Side-chain edits in a minibinder against a maleylpyruvate isomerase domain protein

The target was a protein from Actinomycetota containing a mycothiol-dependent maleylpyruvate isomerase metal-binding domain; the sequence used may represent a single domain. Its site was built from helices, strands and loops that mixed hydrophobic patches with histidines and charged residues.

Target sequence: MIDMTEACTTTAELLAQVSDDQLTAATPCRDMDLGALIAHVGGLALAFEAAARKDFGPLTDTPPTMEGGVDDGWRQAYPSRLAALAQAWRDPAAWQGMSRAGGVDFPAELGGMIALTEVVVHGWDVAVSAGLRYDVPVDVLNVVLPHVAAFAEQGPVEGLFAAPVPVPGDAPVLHRVLGLTGRDPSWPAG

Starting 64-residue binder: MTKKEIKLAILEKGMIDYRDEGMPDAESVEKVLEDAREAGFSEEEAEEIAYRHIAMQLYEFYLR

This is the structural model for those sequences.
């Protein structure tokens, strides 16, 4: 069981700082501009909150889309969704048994780790795209790192996890997490 | 690749093959769990192996 409050708060604060004219900015996610990425974050927050509550329905049963843009009122609504996500995963029952998101069933513990990883890595995607500092706590990164490293050690699966990006041996933990999840920490220069 | 990585790749190919043959995800997971135990993985390792493909699919949906 992991507390996502700090990760969700960090990303929520970033969203509040993005201006409307930045919504067409490029992101490390090649298929999404910043507006689409923020909408994607708003959607995953709802899906994984429903997963935590085992409130199965359209939010958990439908794979997300990478297309579209933010909803009206998103700057207030999406930070609130991230807070609700963190609160839902503070319940020990959220980590028990089986859950669902994207139309896929999985052990709830795995779902919680995926949700945390999504918030952390997409938090960086938003920050770097908007020219903002990304100050996620190292304690959060230390929880995510072994999880993503386990998948990277097993090699990429065709069409699924992006190939790891190498980082320097003395790289910060954030850069190691980013590299293992297919992000170049020097983006967009890299 | 290490011996462990080779074993994991073989088990993951089994998961893909079971699902490609139309086996439901829950049944496919159970068969991979059994295969991993027979290969000498701990219960925790076997569960990670059996759900690895599912986790990668979720990351493809949400982290790409």
């Amino acid at each position: 069981m992991i507390d996502m409050t700090e990760a969700c708060t960090t990303t929520a604060e970033l969203l509040a700082q993005v201006s409307d004219d930045q919504l067409t900015a490029a992101t490390p996610c090649r298929d999404m501009d910043l507006g689409a990425l923020i909408a994607h974050v708003g959607g995953l927050a709802l899906a994984f909150e429903a997963a935590a509550r085992k409130d199965f329905g359209p939010l958990t049963d439908t794979p997300p889309t990478m297309e579209g843009g933010v909803d009206d009122g998103w700057r207030q609504a999406y930070p609130s969704r991230l807070a609700a996500l963190a609160q839902a995963w503070r319940d020990p029952a959220a980590w028990q048994g089986m859950s669902r998101a994207g139309g896929v069933d999985f052990p709830a513990e795995l779902g919680g780790m995926i949700a945390l990883t999504e918030v952390v890595v997409h938090g960086w995607d938003v920050a770097v795209s908007a020219g903002l500092r990304y100050d996620v706590p190292v304690d959060v990164l230390n929880v995510v790192l072994p999880h993503v490293a386990a998948f990277a050690e097993q090699g990429p699966v065709e069409g699924l996890f992006a190939a790891p990006v190498p980082v320097p041996g003395d790289a910060p933990v954030l850069h190691r997490v980013l590299g293992l999840t297919g992000r170049d920490p020097s983006w967009p220069a890299g | 690749m290490t011996k462990k990585e080779i074993k994991l790749a073989i088990l993951e190919k089994g998961m893909i093959d079971y699902r490609d043959e139309g086996m439901p995800d829950a049944e496919s997971v159970e068969k991979v769990l059994e295969d991993a135990r027979e290969a000498g993985f701990s219960e925790e390792e076997a569960e990670e192996i059996a759900y690895r493909h599912i986790a990668m699919q979720l990351y493809e949906f949400y982290l790409r």

The binder engaged the site mainly through its third helix and the short tail beyond it. Each mutant was made from the best design so far, called the template, and compared with it. All structures and outcomes were predicted computationally, not measured by experiment.

1. M56Y+L58Y replaced a methionine lying against target F151, V157, L160 and F161 and a leucine against target V104, F106 and I114. The mutant was disfavored by the calculation. No reliable bound arrangement emerged, perhaps because two bulky phenol rings crowded these hydrophobic patches.

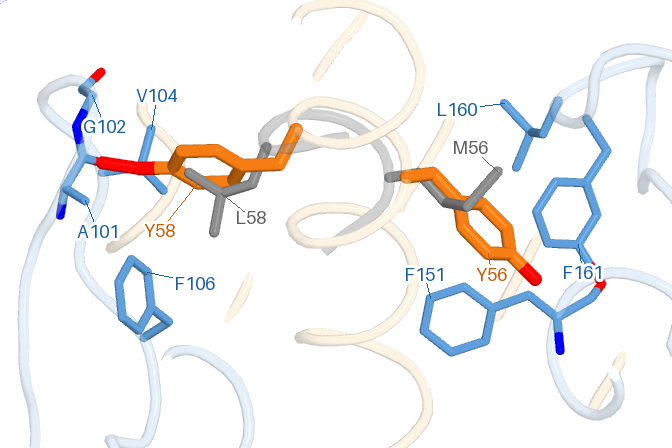
M56Y+L58Y near target V104, F106, F151 and F161, with old side chains gray, new ones orange and target residues blue. In every panel, a dashed line is a polar contact in that particular model; only those that persist from model to model count as bonds in the text.

2. M56V+Y59W changed the same methionine and a tyrosine that touched target I114, T117 and F161 and hydrogen-bonded to T117 and H147. The pair was computed to be about neutral, and the template stayed. V56 reached only target L160, while W59 met target H147, V148 and T181, possibly offsetting the lost packing.

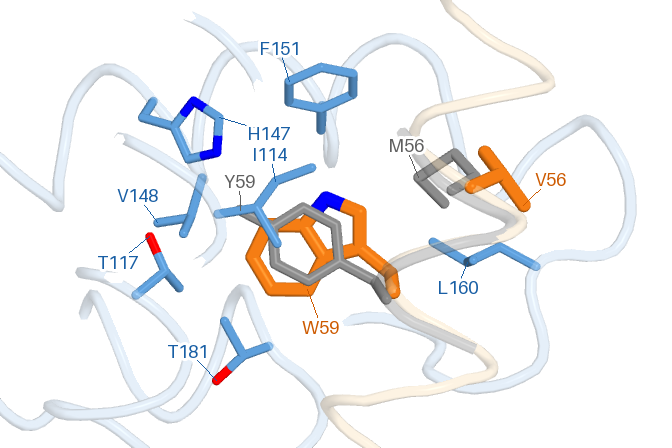
M56V+Y59W beside target H147, V148, L160 and T181.

3. Y59F+Y62H removed the hydroxyl of Y59 and replaced Y62, which sat among target L44, F48, P64, G102 and E118 and hydrogen-bonded to the G102 backbone. The calculation disfavored this mutant and could not place it with confidence. A smaller, more polar histidine may have filled the pocket poorly, although either edit could have been responsible.

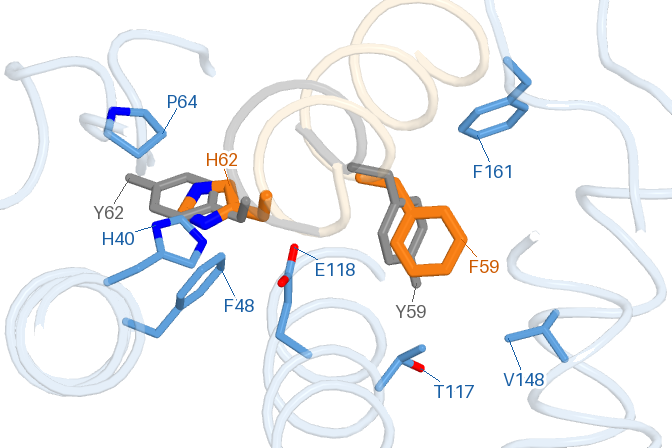
Y59F+Y62H with target F48, P64, T117 and E118.

4. Y59D+Y62F altered the same tyrosines, beside target I114 and F48 respectively. It was computed to be unfavorable, and the binding mode was uncertain. Burying a carboxylate next to hydrophobic side chains was a plausible cost.

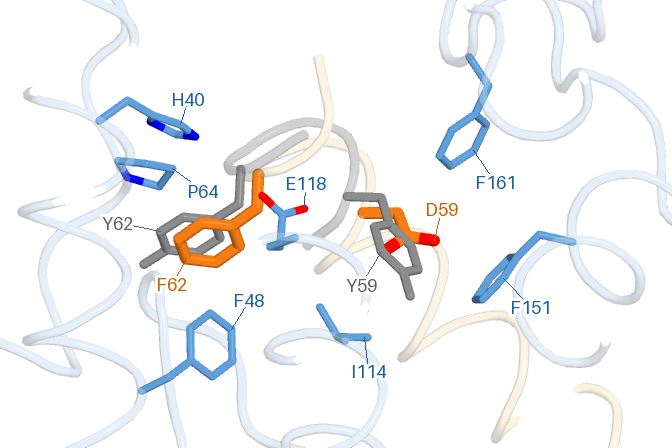
Y59D+Y62F among target F48, P64, I114 and F161.

5. Y59L+L63V replaced Y59 along with the tail leucine, which contacted target E118, V121, H122 and T181. This pair was disfavored, with no dependable model of the complex. Shortening both side chains may have given up too much packing at once.

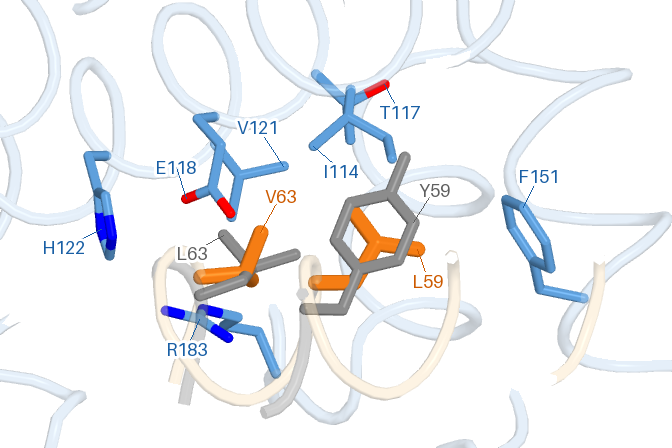
Y59L+L63V near target I114, E118, V121 and H122.

6. Y59S+F61K removed the Y59 ring and a phenylalanine resting on target P63, P64 and G102. The calculation found little difference, so the template was kept. S59 touched only target F161, and K61 lay along target P64, G102 and V104. New contacts from binder I16 and I54 to target V157 and F106 may have compensated.

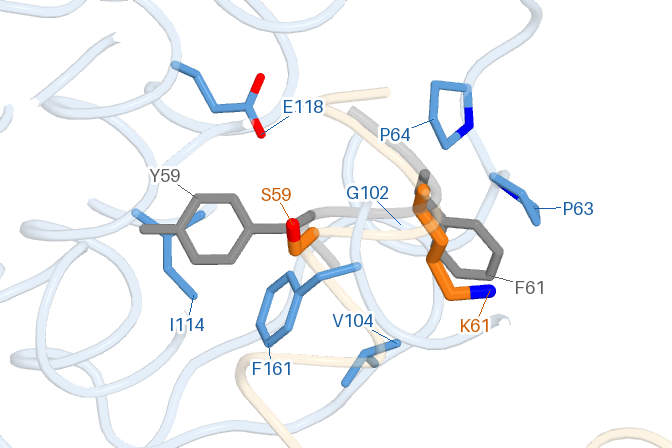
Y59S+F61K beside target P64, G102, V104 and F161.

7. R52T+L63D changed an arginine hydrogen-bonded to target Q154 and the backbone of F151 and G155, together with the leucine whose backbone bonded to target E118 and R183. The calculation strongly favored this mutant, which became the template. T52 retained contact with target Q154, and D63 formed a salt bridge with target R183 despite lying near the like-charged E118. That ion pair plausibly contributed, as might new packing by binder M15 and I54, but neither edit was tested alone.

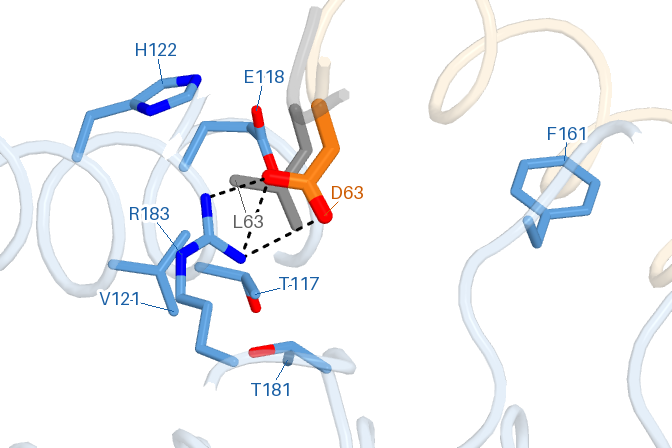
L63D with target E118, H122 and R183.

8. Y59W+D63K enlarged the ring hydrogen-bonded to target H147 and reversed the charge paired with target R183. The result was computed to be highly unfavorable, and no well-defined complex was obtained. Lysine would be expected to trade the salt bridge for repulsion.

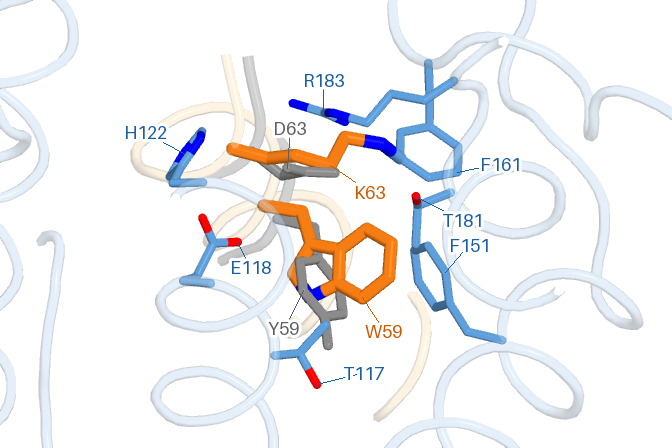
Y59W+D63K near target T117, E118, F161 and R183.

9. L58K+R64A replaced the leucine on target V104, F106 and I114 and the terminal arginine on target M66. It was strongly disfavored, leaving the binder's placement unresolved. A charge in the hydrophobic patch was a likely cause, though losing the arginine may also have mattered.

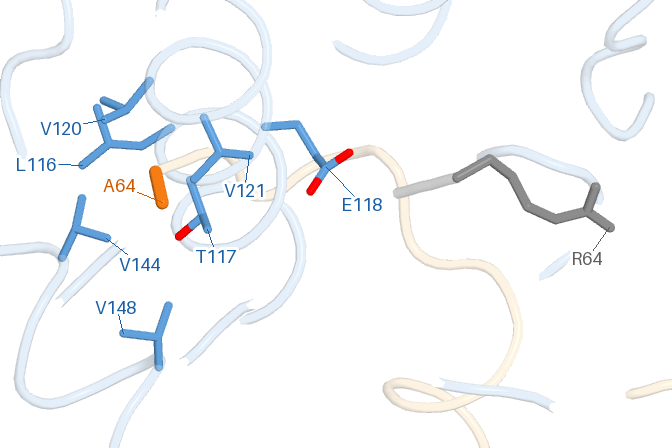
R64A, with the mutant laid onto the template's pose, shown with target T117, E118, V121 and V148.

10. L8T+L11I edited two first-helix leucines that only grazed the target, L8 along Q154 to V157 and L11 at Q154. The computed effect was negligible, and neither edit was retained. T8 hydrogen-bonded to target Q154 while I11 remained peripheral; small gains and losses across the interface apparently balanced.

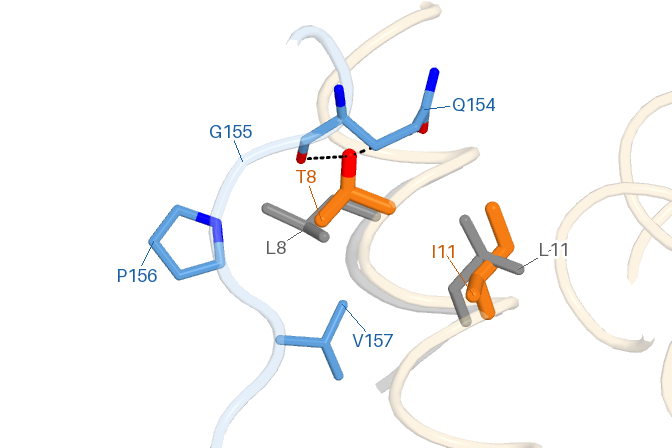
L8T+L11I beside target Q154, G155, P156 and V157.

11. L8F+F61L enlarged the peripheral L8 and trimmed the side chain lying on target P63, P64 and V104. The pair was computed to be favorable and was carried forward. F8 reached target V157, and L61 settled against target P64 and G102. Added hydrophobic contact, a better fit against the loops, or both could explain the gain.

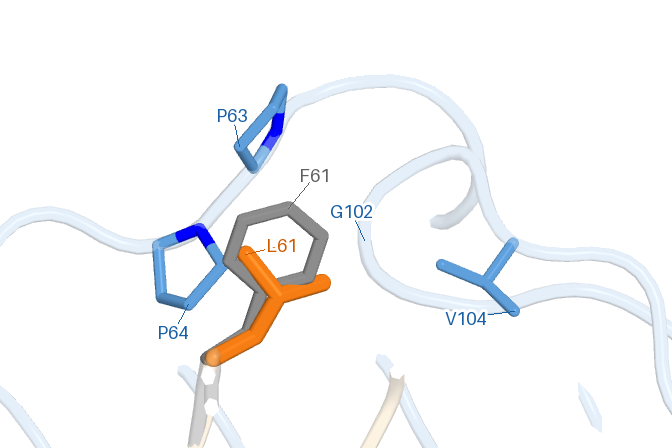
F61L against target P63, P64, G102 and V104.

12. K7M+D63N replaced a lysine that brushed target Q154 and neutralized the aspartate paired with target R183. The calculation disfavored it. M7 packed against target Q154 and N63 hydrogen-bonded to target E118 and R183, but these neutral contacts seemingly could not replace the salt bridge.

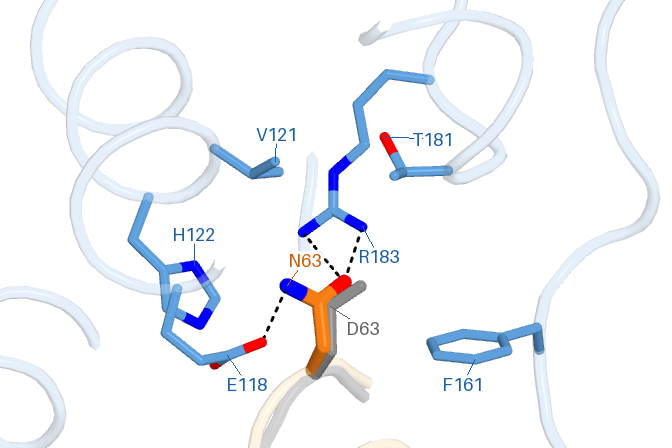
D63N near target E118, F161 and R183.

13. E60Y+Y62F changed a glutamate touching target F161 and removed the hydroxyl bonded to the backbone of target G102. The mutant was neither favored nor disfavored and was set aside. Y60 contacted target L160 and F161, while F62 preserved the ring packing and the backbone hydrogen bonds to target H40 and H122. The hydroxyl thus appeared dispensable, unless Y60 masked its loss.

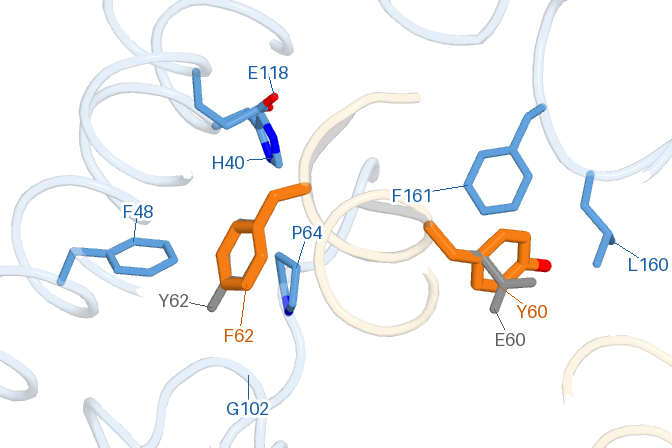
E60Y+Y62F with target H40, F48, G102, L160 and F161.

14. L58D+Y59E put acids in place of the leucine and tyrosine flanking target I114. This combination was computed to be very unfavorable and gave no trustworthy bound structure. Stripping water from adjacent carboxylates on a largely nonpolar surface, close to target E118, was probably costly.

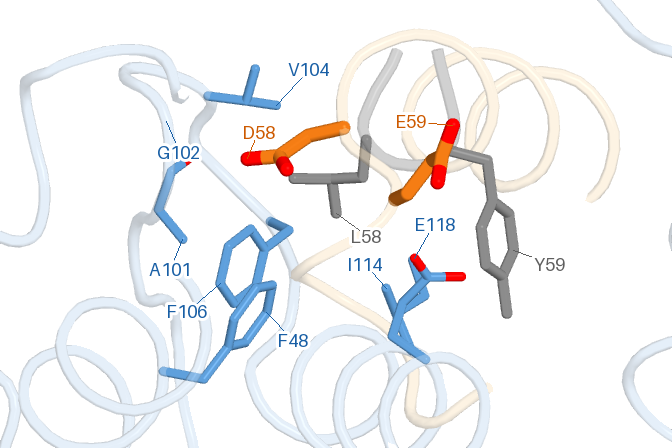
L58D+Y59E, laid onto the template's pose, near target V104, F106, I114 and E118.

15. Y62F+D63W removed the hydroxyl directed at target G102 and the carboxylate directed at target R183. The calculation disfavored it by a wide margin. F62 kept its packing but lost its backbone hydrogen bond to target H122, and W63 lay against target T117 and T181 with no salt bridge. Because Y62F had been tolerated in mutant 13, the bulky tryptophan was the likelier cause.

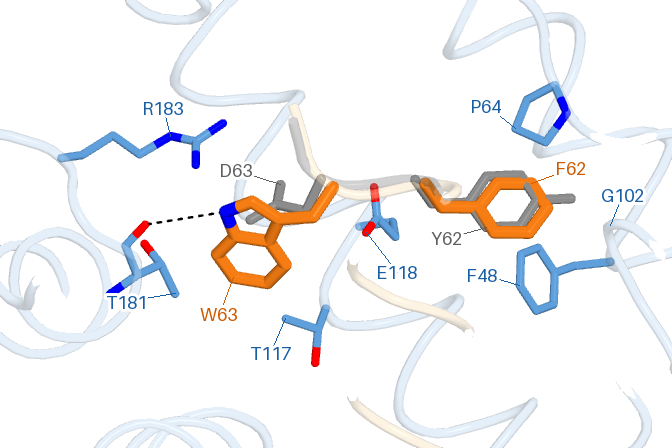
Y62F+D63W among target F48, G102, T117, T181 and R183.

16. F8V+D25S shortened the side chain on target V157 and replaced a second-helix aspartate that scarcely reached target V104. Favored by the calculation, this mutant became the template. V8 met target P156, S25 rested on target V104, and binder Y51 gained a hydrogen bond to target E109. Removing a charge near target D105 or subtly reseating the binder may have helped; the two edits were not separated.

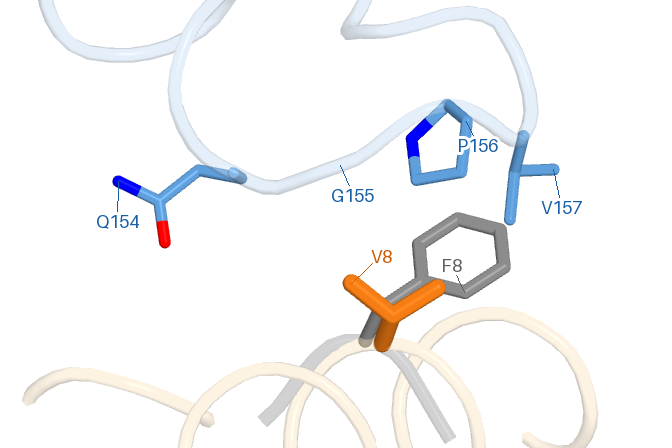
F8V beside target P156 and V157.

17. S25H+Y59W enlarged the serine on target V104 and the tyrosine hydrogen-bonded to target T117 and H147. It was computed to be unfavorable. H25 still touched target V104, and W59 contacted target T117, F151, F161 and T181 without either hydrogen bond. Binder Y51 also lost target E109. These losses may explain the result, although Y59W had been tolerated alongside M56V in an earlier template.

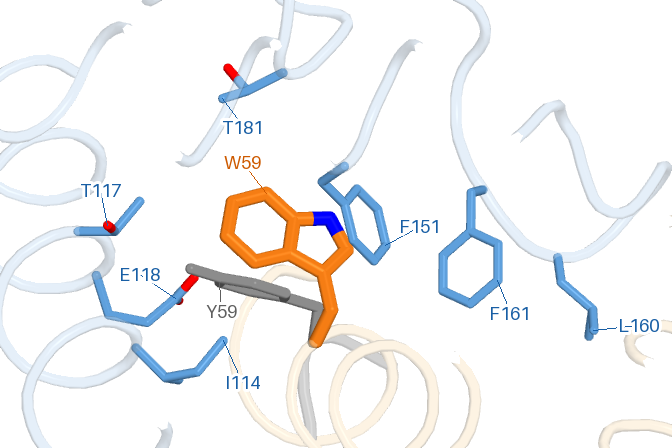
Y59W with target T117, F151, F161 and T181.

The best design was mutant 16, which carried L8V+D25S+R52T+F61L+L63D relative to the start. The calculation favored it strongly over the starting binder and modelled its interface with confidence.

Final sequence: MTKKEIKVAILEKGMIDYRDEGMPSAESVEKVLEDAREAGFSEEEAEEIAYTHIAMQLYELYDR

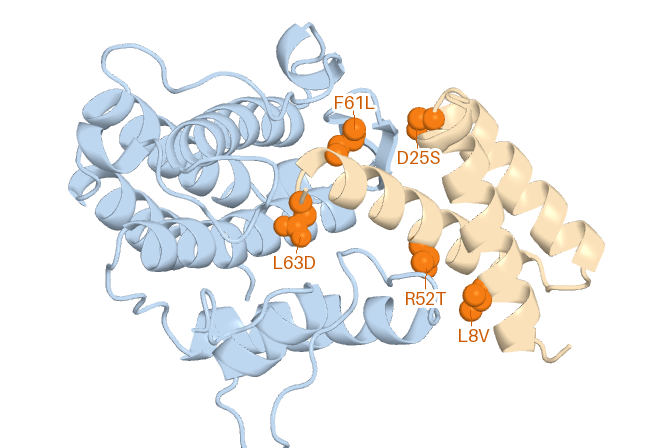
The final complex, with the target pale blue, the binder pale orange and side chains that differ from the start as orange spheres.

Against this target, the predictions favored an interface carried by the binder's third helix and tail: leucine at 58 on target V104, F106 and I114, a tyrosine or phenylalanine ring at 62 against target L44, F48 and P64, and aspartate at 63 opposite target R183. Tyrosine was the safest choice at binder position 59, where it reached target T117 and H147, although serine and tryptophan were each tolerated in one pairing. Around this core, the favored combination had modest, uncharged side chains in binder V8, S25, T52 and L61, each introduced with a partner edit.

The predictions argued against charged residues or tyrosine at binder position 58, acids at 59, histidine at 62, and exchanging the aspartate at 63 for a neutral, bulky or positive residue. Since every mutant combined two edits, these preferences were inferences, best supported at position 63, where several different substitutions agreed.